Researcher: The target is an AraC/XylS-type helix-turn-helix domain protein from Gammaproteobacteria. Where does the 94-residue minibinder sit?

Modeller: Its first helix lies across several target helices and adjoining loops, with its second helix touching one edge. Every structure and binding outcome here is computed by prediction, not measured.

Researcher: The target sequence is: MQPRPIAETSSPFPSPTQGLDWGNDHHHARIANVLRHMQAHFAEPLDINALADIASMSQSSLHQHFNAVTNASPLQYIKAIRLHRAQHLLSDSQLSVSEAAWEAGYQSLSQFSREYKRLFGDVPSRAVGSVVG

The starting binder is: SAADFKILVESNLFYLYQKLMYMINNDASLKDMEKQLKAMKRSVKSFEKEIKKAPISKESRKEIEEILEEIKELVKEAEEAIKEKKKEDKERKR

Co-folded model of the target and the binder:
Amino acid sequence: MQPRPIAETSSPFPSPTQGLDWGNDHHHARIANVLRHMQAHFAEPLDINALADIASMSQSSLHQHFNAVTNASPLQYIKAIRLHRAQHLLSDSQLSVSEAAWEAGYQSLSQFSREYKRLFGDVPSRAVGSVVG
Amino acid sequence: SAADFKILVESNLFYLYQKLMYMINNDASLKDMEKQLKAMKRSVKSFEKEIKKAPISKESRKEIEEILEEIKELVKEAEEAIKEKKKEDKERKR
């Protein structure tokens, strides 16, 4: 089974786990700010210090609260964003594999191809030129 | 805010779905895939309850509910993929 491209909106989806209070937790608003930053800057090198500053948290606290919201580390999450965006670019535009990798923030085409195939089950070149509705 | 609520909902389910697809595409055990699928279903149900309580506009609530419906379709597709893999395993025993 191949994963389907996620819709063109820039919207990943969270899960409320036990103890997550969406309406009353100042930590959730801070993590929302981190997520907005990562979605706007996913192609830039990951800077944990900058994310911690955005959240007004220590790095340790950032990892804890980020994981509670996303079920991932910031590194795991940004890789997922990058690969999803690259898949979208390959199917929705006329970008080459190398152009999509560059736009997604990869500096190594071989690393991109390996990580892409690991996540989606197929090589990036197979997605080139596909129309997404 | 509604925007904060939306991105938190979207971020959590995005990664859970990616993790499930990773498992399917890398031949994780049926047990692990079913466990992940159940976790994702629980998360969707929890979000449905939270959105009903959230202090957001009717328009924002509808927007987030539409996102949840899209995710439920993805969960259904993943569930069918797991069922097909389970059926294939049974046929190999025949």

The best design so far serves as the template. What does S11H/S43V/I71V do to it?

Modeller: Binder Ser11, in helix 1, touches target Leu35 and hydrogen-bonds to Tyr77. Binder Ser43 grazes target Pro16, while binder Ile71 has no lasting contact. The combination is predicted to weaken binding greatly, leaving no reliable pose. Histidine may be too bulky here, though it is not tested alone.

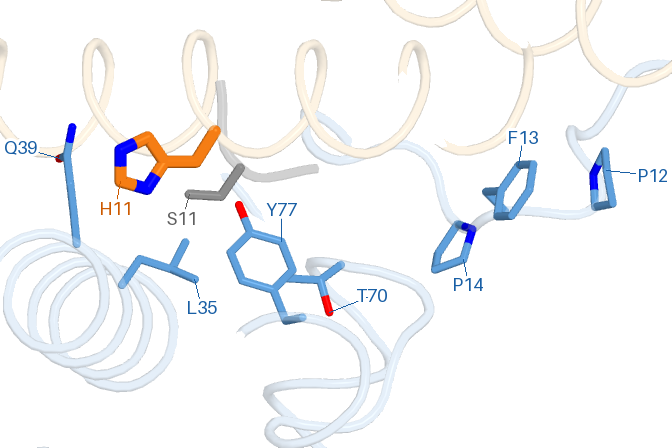
S11H is shown near target Leu35 and Tyr77, with the old side chain gray, the new one orange and target residues blue. The close-ups each come from a single predicted structure, whose polar contacts are dashed; the discussion ignores those that don't recur across predictions.

Researcher: What about Q18M/Y22W, where the old residues touch target Leu119 and Arg118, respectively?

Modeller: Binding is predicted to stay about the same, so the template stands. The pose shifts, with the methionine against target His84, Leu119 and Phe120, and the tryptophan against Leu119. The added nonpolar contact brings no evident benefit.

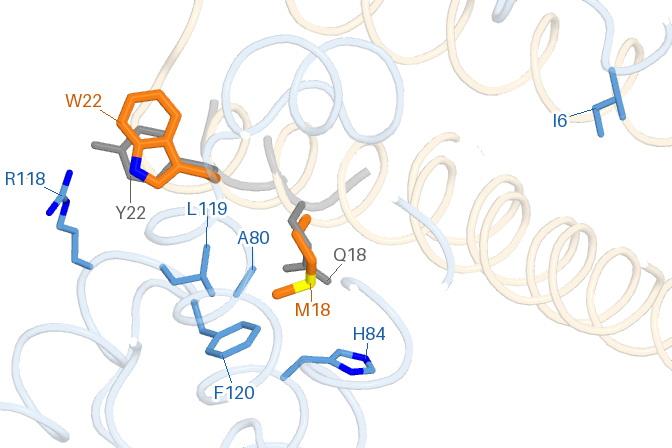
Q18M/Y22W is shown with target His84, Arg118, Leu119 and Phe120.

Researcher: And A3I/M21E, both in helix 1?

Modeller: Binder Ala3 brushes target Arg36, and binder Met21 has no consistent partner. This pair is predicted to impair binding severely. No dependable pose emerges, and the old contacts do not explain the loss.

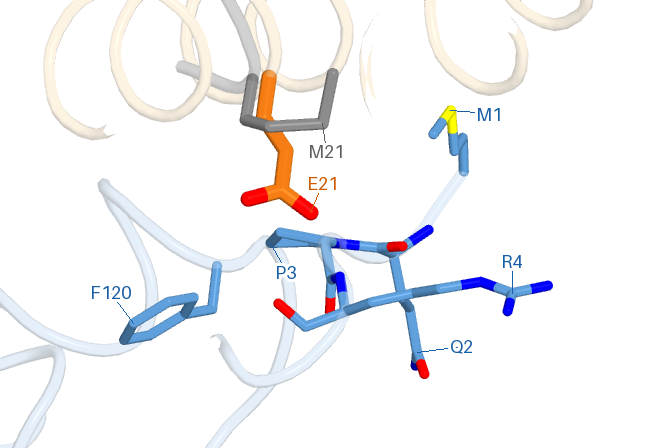
M21E is overlaid on the earlier pose near target Arg4 and Phe120.

Researcher: E70I replaces a helix 3 glutamate with no stable target contact. Does it matter?

Modeller: It is predicted to diminish binding, and the binder's placement becomes uncertain. The contacts offer no explanation.

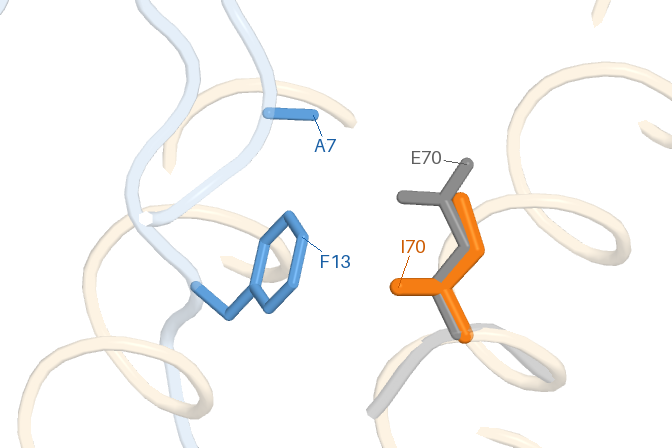
E70I is overlaid on the earlier pose with target Ala7 and Phe13.

Researcher: How does L8W/N25D fare?

Modeller: Binder Leu8 nestles among target Trp22, His28, Ala32 and Val69. Farther along helix 1, Asn25 hydrogen-bonds to the target's Leu119 backbone and touches Gly121. The design is predicted to weaken binding sharply and has no convincing pose. Tryptophan may crowd its neighbours, or aspartate, whose side chain cannot donate a hydrogen bond, may lose the backbone link.

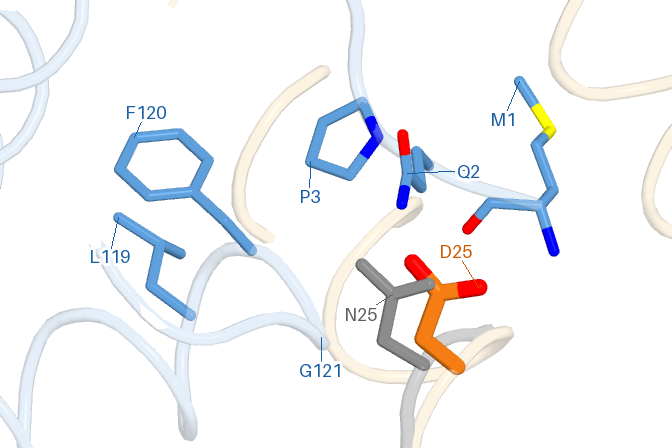
N25D is overlaid on the earlier pose beside target Leu119, Phe120 and Gly121.

Researcher: S11A/E77P changes the serine that bonds to target Tyr77, plus a helix 3 glutamate without a regular partner. What follows?

Modeller: It is predicted to boost binding greatly and becomes the template. Binder Ala11 rests against target Leu35 and Tyr77 without the hydrogen bond. The pose shifts, bringing binder Ala39 to target Phe13 and binder Glu50 to target Thr17. A small nonpolar side chain plausibly suits position 11, but the proline may also contribute.

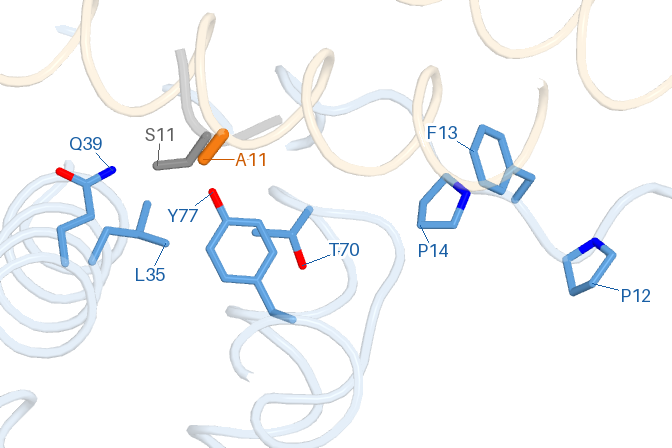
S11A is shown beside target Leu35 and Tyr77.

Researcher: N25Q lengthens the amide that bonds to the target's Leu119 backbone. What is the effect?

Modeller: The change is predicted to diminish binding markedly. Glutamine touches target Phe120 but loses the hydrogen bond, and binder Gln18 leaves target Leu119. New helix 2 contacts with target Leu20 and Trp22 do not compensate. Asparagine probably supplies a donor at just the needed reach.

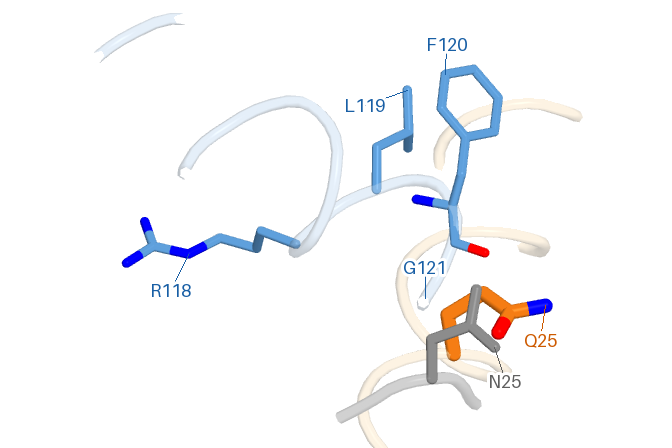
N25Q is shown with target Leu119, Phe120 and Gly121.

Researcher: And N12Q? That helix 1 asparagine touches target Pro16 and bonds to the Val69 backbone.

Modeller: It is predicted to impair binding. Glutamine keeps the bond, but binder Ala39 loses target Phe13. Accommodating the longer side chain may disturb the fit elsewhere.

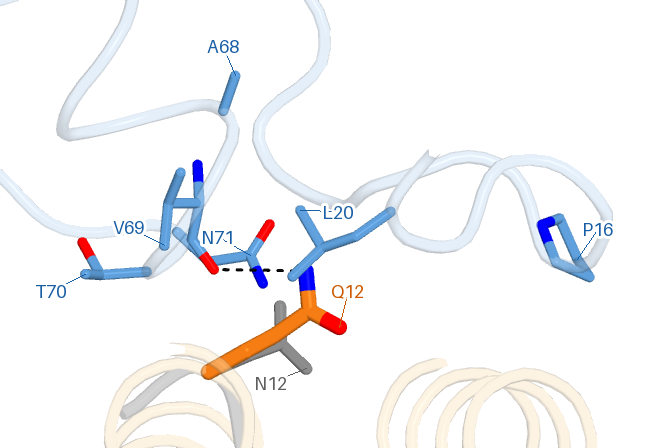
N12Q is shown near target Pro16, Val69 and Asn71.

Researcher: What happens with Y15W?

Modeller: Binder Tyr15, midway along helix 1, lies against target Asn71, Ala72, Gln76, Tyr77 and Ala80. Tryptophan is predicted to weaken binding. It keeps those partners and adds target Thr70 and a hydrogen bond to the Asn71 backbone, so contacts alone do not account for the result.

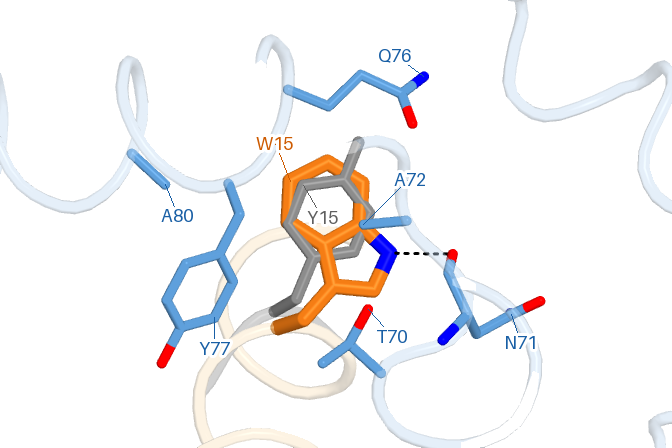
Y15W is shown among target Thr70, Asn71, Gln76 and Tyr77.

Researcher: D4A replaces an aspartate early in helix 1 that touches target Ala32 and forms a salt bridge with Arg36. How does that go?

Modeller: It is predicted to impair binding severely, with no trustworthy pose. Alanine cannot pair with arginine's positive charge, suggesting that the bridge anchors this end of the helix.

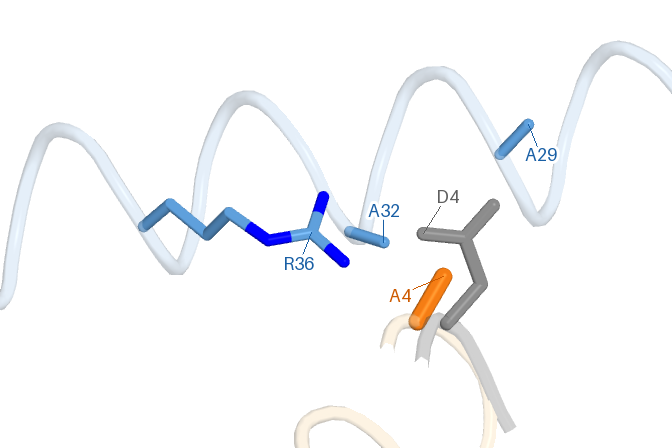
D4A is overlaid on the earlier pose beside target Ala32 and Arg36.

Researcher: What about L8K/F14L/Y22K?

Modeller: The binder's Leu8 meets target His28, Ala32 and Val69; its Phe14 meets target Tyr77, Ala80, Ile81 and His84; its Tyr22 meets target Arg118. The trio is predicted to diminish binding greatly, leaving the placement unresolved. Burying a charge or losing aromatic packing could each be responsible.

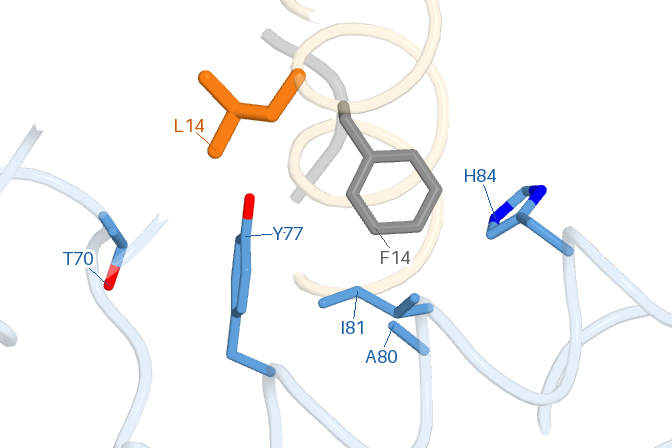
F14L is shown with target Tyr77, Ala80, Ile81 and His84.

Researcher: In helix 2, F47L replaces a ring lying against target Pro16 and Thr17. What is the result?

Modeller: Leucine is predicted to strengthen binding, so it joins the template. In a shifted pose, binder Leu47, Leu8 and Glu50 all touch target Trp22, and binder Asn12 gains a backbone hydrogen bond to target Asn71. Contacts with target Phe13 are lost, as is binder Tyr15's contact with target Asn71. The smaller residue may let both helices gather around the target's tryptophan.

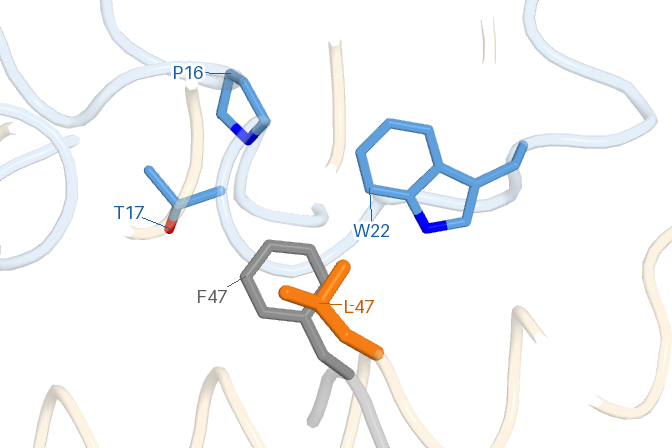
F47L is shown with target Pro16, Thr17 and Trp22.

Researcher: Binder Tyr15 now touches target Ala72 and Gln76. What does Y15Q do?

Modeller: It is predicted to weaken binding substantially. Glutamine reaches target Thr70, Ala72 and Tyr77, but the binder shifts, losing its bond to target Asn71, its Leu47 contact with target Trp22 and its Met21 contact with target Phe120. The tyrosine ring may help seat the whole helix.

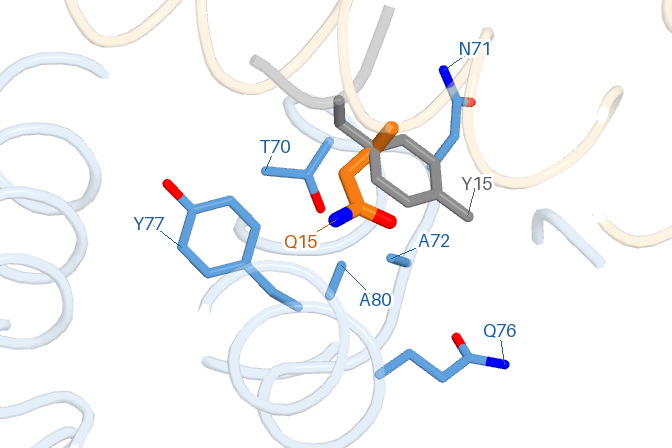
Y15Q is shown near target Thr70, Ala72 and Tyr77.

Researcher: And A11M/N12W/Y22E?

Modeller: The binder's Ala11 touches target Leu35 and Tyr77, its Asn12 bonds to target Val69 and Asn71, and its Tyr22 touches target Arg118 and Leu119. Replacing them is predicted to impair binding heavily, and no credible pose remains. Crowding at positions 11 and 12 would fit the earlier designs, though no single cause is isolated.

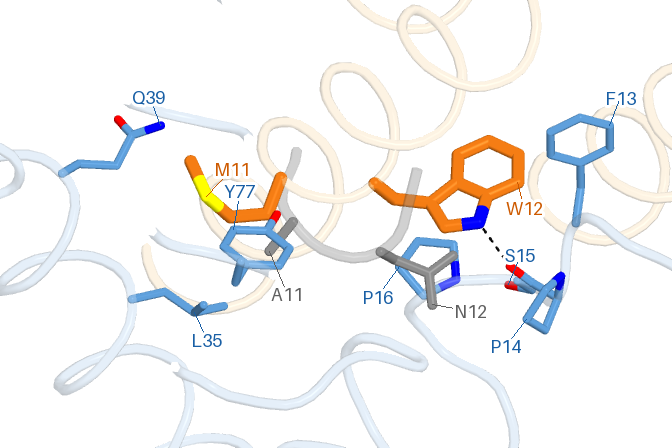
A11M/N12W is shown with target Pro16, Leu35 and Tyr77.

Researcher: How about Q18N/M21T/A39K?

Modeller: The binder's Gln18 touches target Ala80 and Leu119, its Met21 touches target Leu119 and Phe120, and its Ala39 now has no persistent partner. This design is predicted to improve binding and becomes the template. Asparagine keeps both partners and hydrogen-bonds to target His84, threonine retains Leu119, and lysine grazes target Asn71. Binder Tyr15 and Asn25 gain target Ala80 and Phe120, respectively. Shorter side chains may let helix 1 settle closer, but the credit belongs to the set.

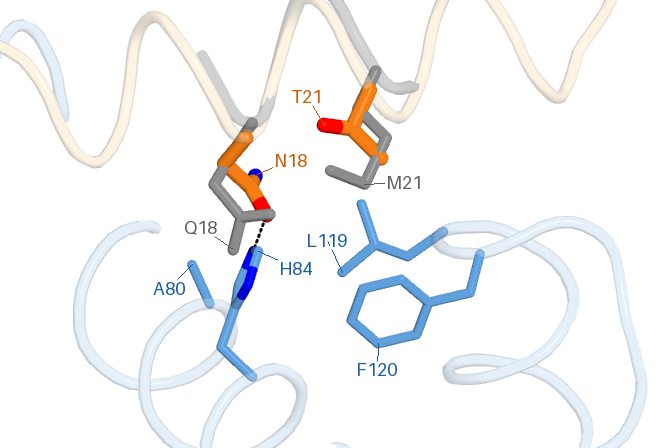
Q18N/M21T is shown with target Ala80, His84, Leu119 and Phe120.

Researcher: What does Y15Q do on this template, where the ring touches target Ala72, Gln76, Tyr77 and Ala80?

Modeller: Again it is predicted to diminish binding greatly. Glutamine meets target Thr70, Ala72 and Tyr77, while binder Asn12 and Leu16 lose target Asn71, and binder Asn18 loses target Ala80. Since tryptophan also falls short, tyrosine's particular size and shape seem to matter.

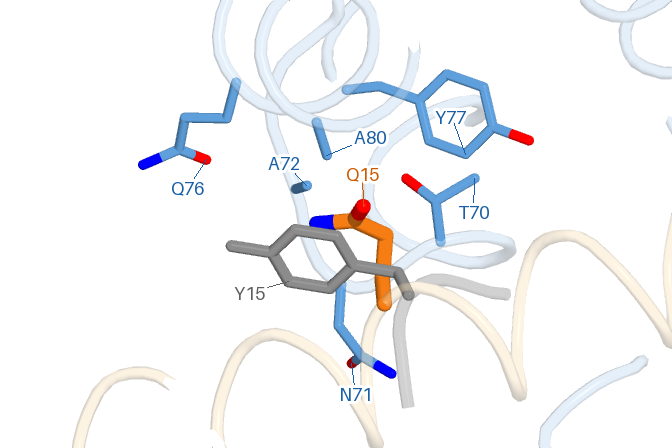
Y15Q is shown with target Ala72, Gln76, Tyr77 and Ala80.

Researcher: Which design is best overall?

Modeller: The one carrying S11A/Q18N/M21T/A39K/F47L/E77P, which is predicted to strengthen binding greatly over the start, with a confidently modelled interface. Its sequence is: SAADFKILVEANLFYLYNKLTYMINNDASLKDMEKQLKKMKRSVKSLEKEIKKAPISKESRKEIEEILEEIKELVKPAEEAIKEKKKEDKERKR

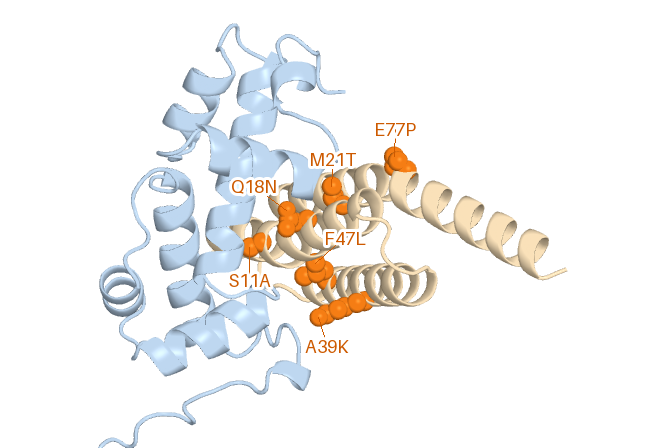
The final complex shows the target in pale blue and the binder in pale orange, with changed side chains as orange spheres.

Researcher: What does this target want from a binder?

Modeller: The predictions favor a helix with a nonpolar face and precisely placed polar anchors. Single changes support binder Asp4 opposite target Arg36, short amides at 12 and 25 for the target's backbone, tyrosine at 15, and a helix 2 leucine at 47 against target Trp22. With evidence only from combined changes, they also favor hydrophobic binder Leu8 and Phe14, small Ala11, and Asn18 facing target His84. They argue against removing the salt bridge, lengthening the anchoring amides or swapping binder Tyr15 for glutamine or tryptophan, and, less certainly, against bulk at 11 and extra bulk or charge at 8.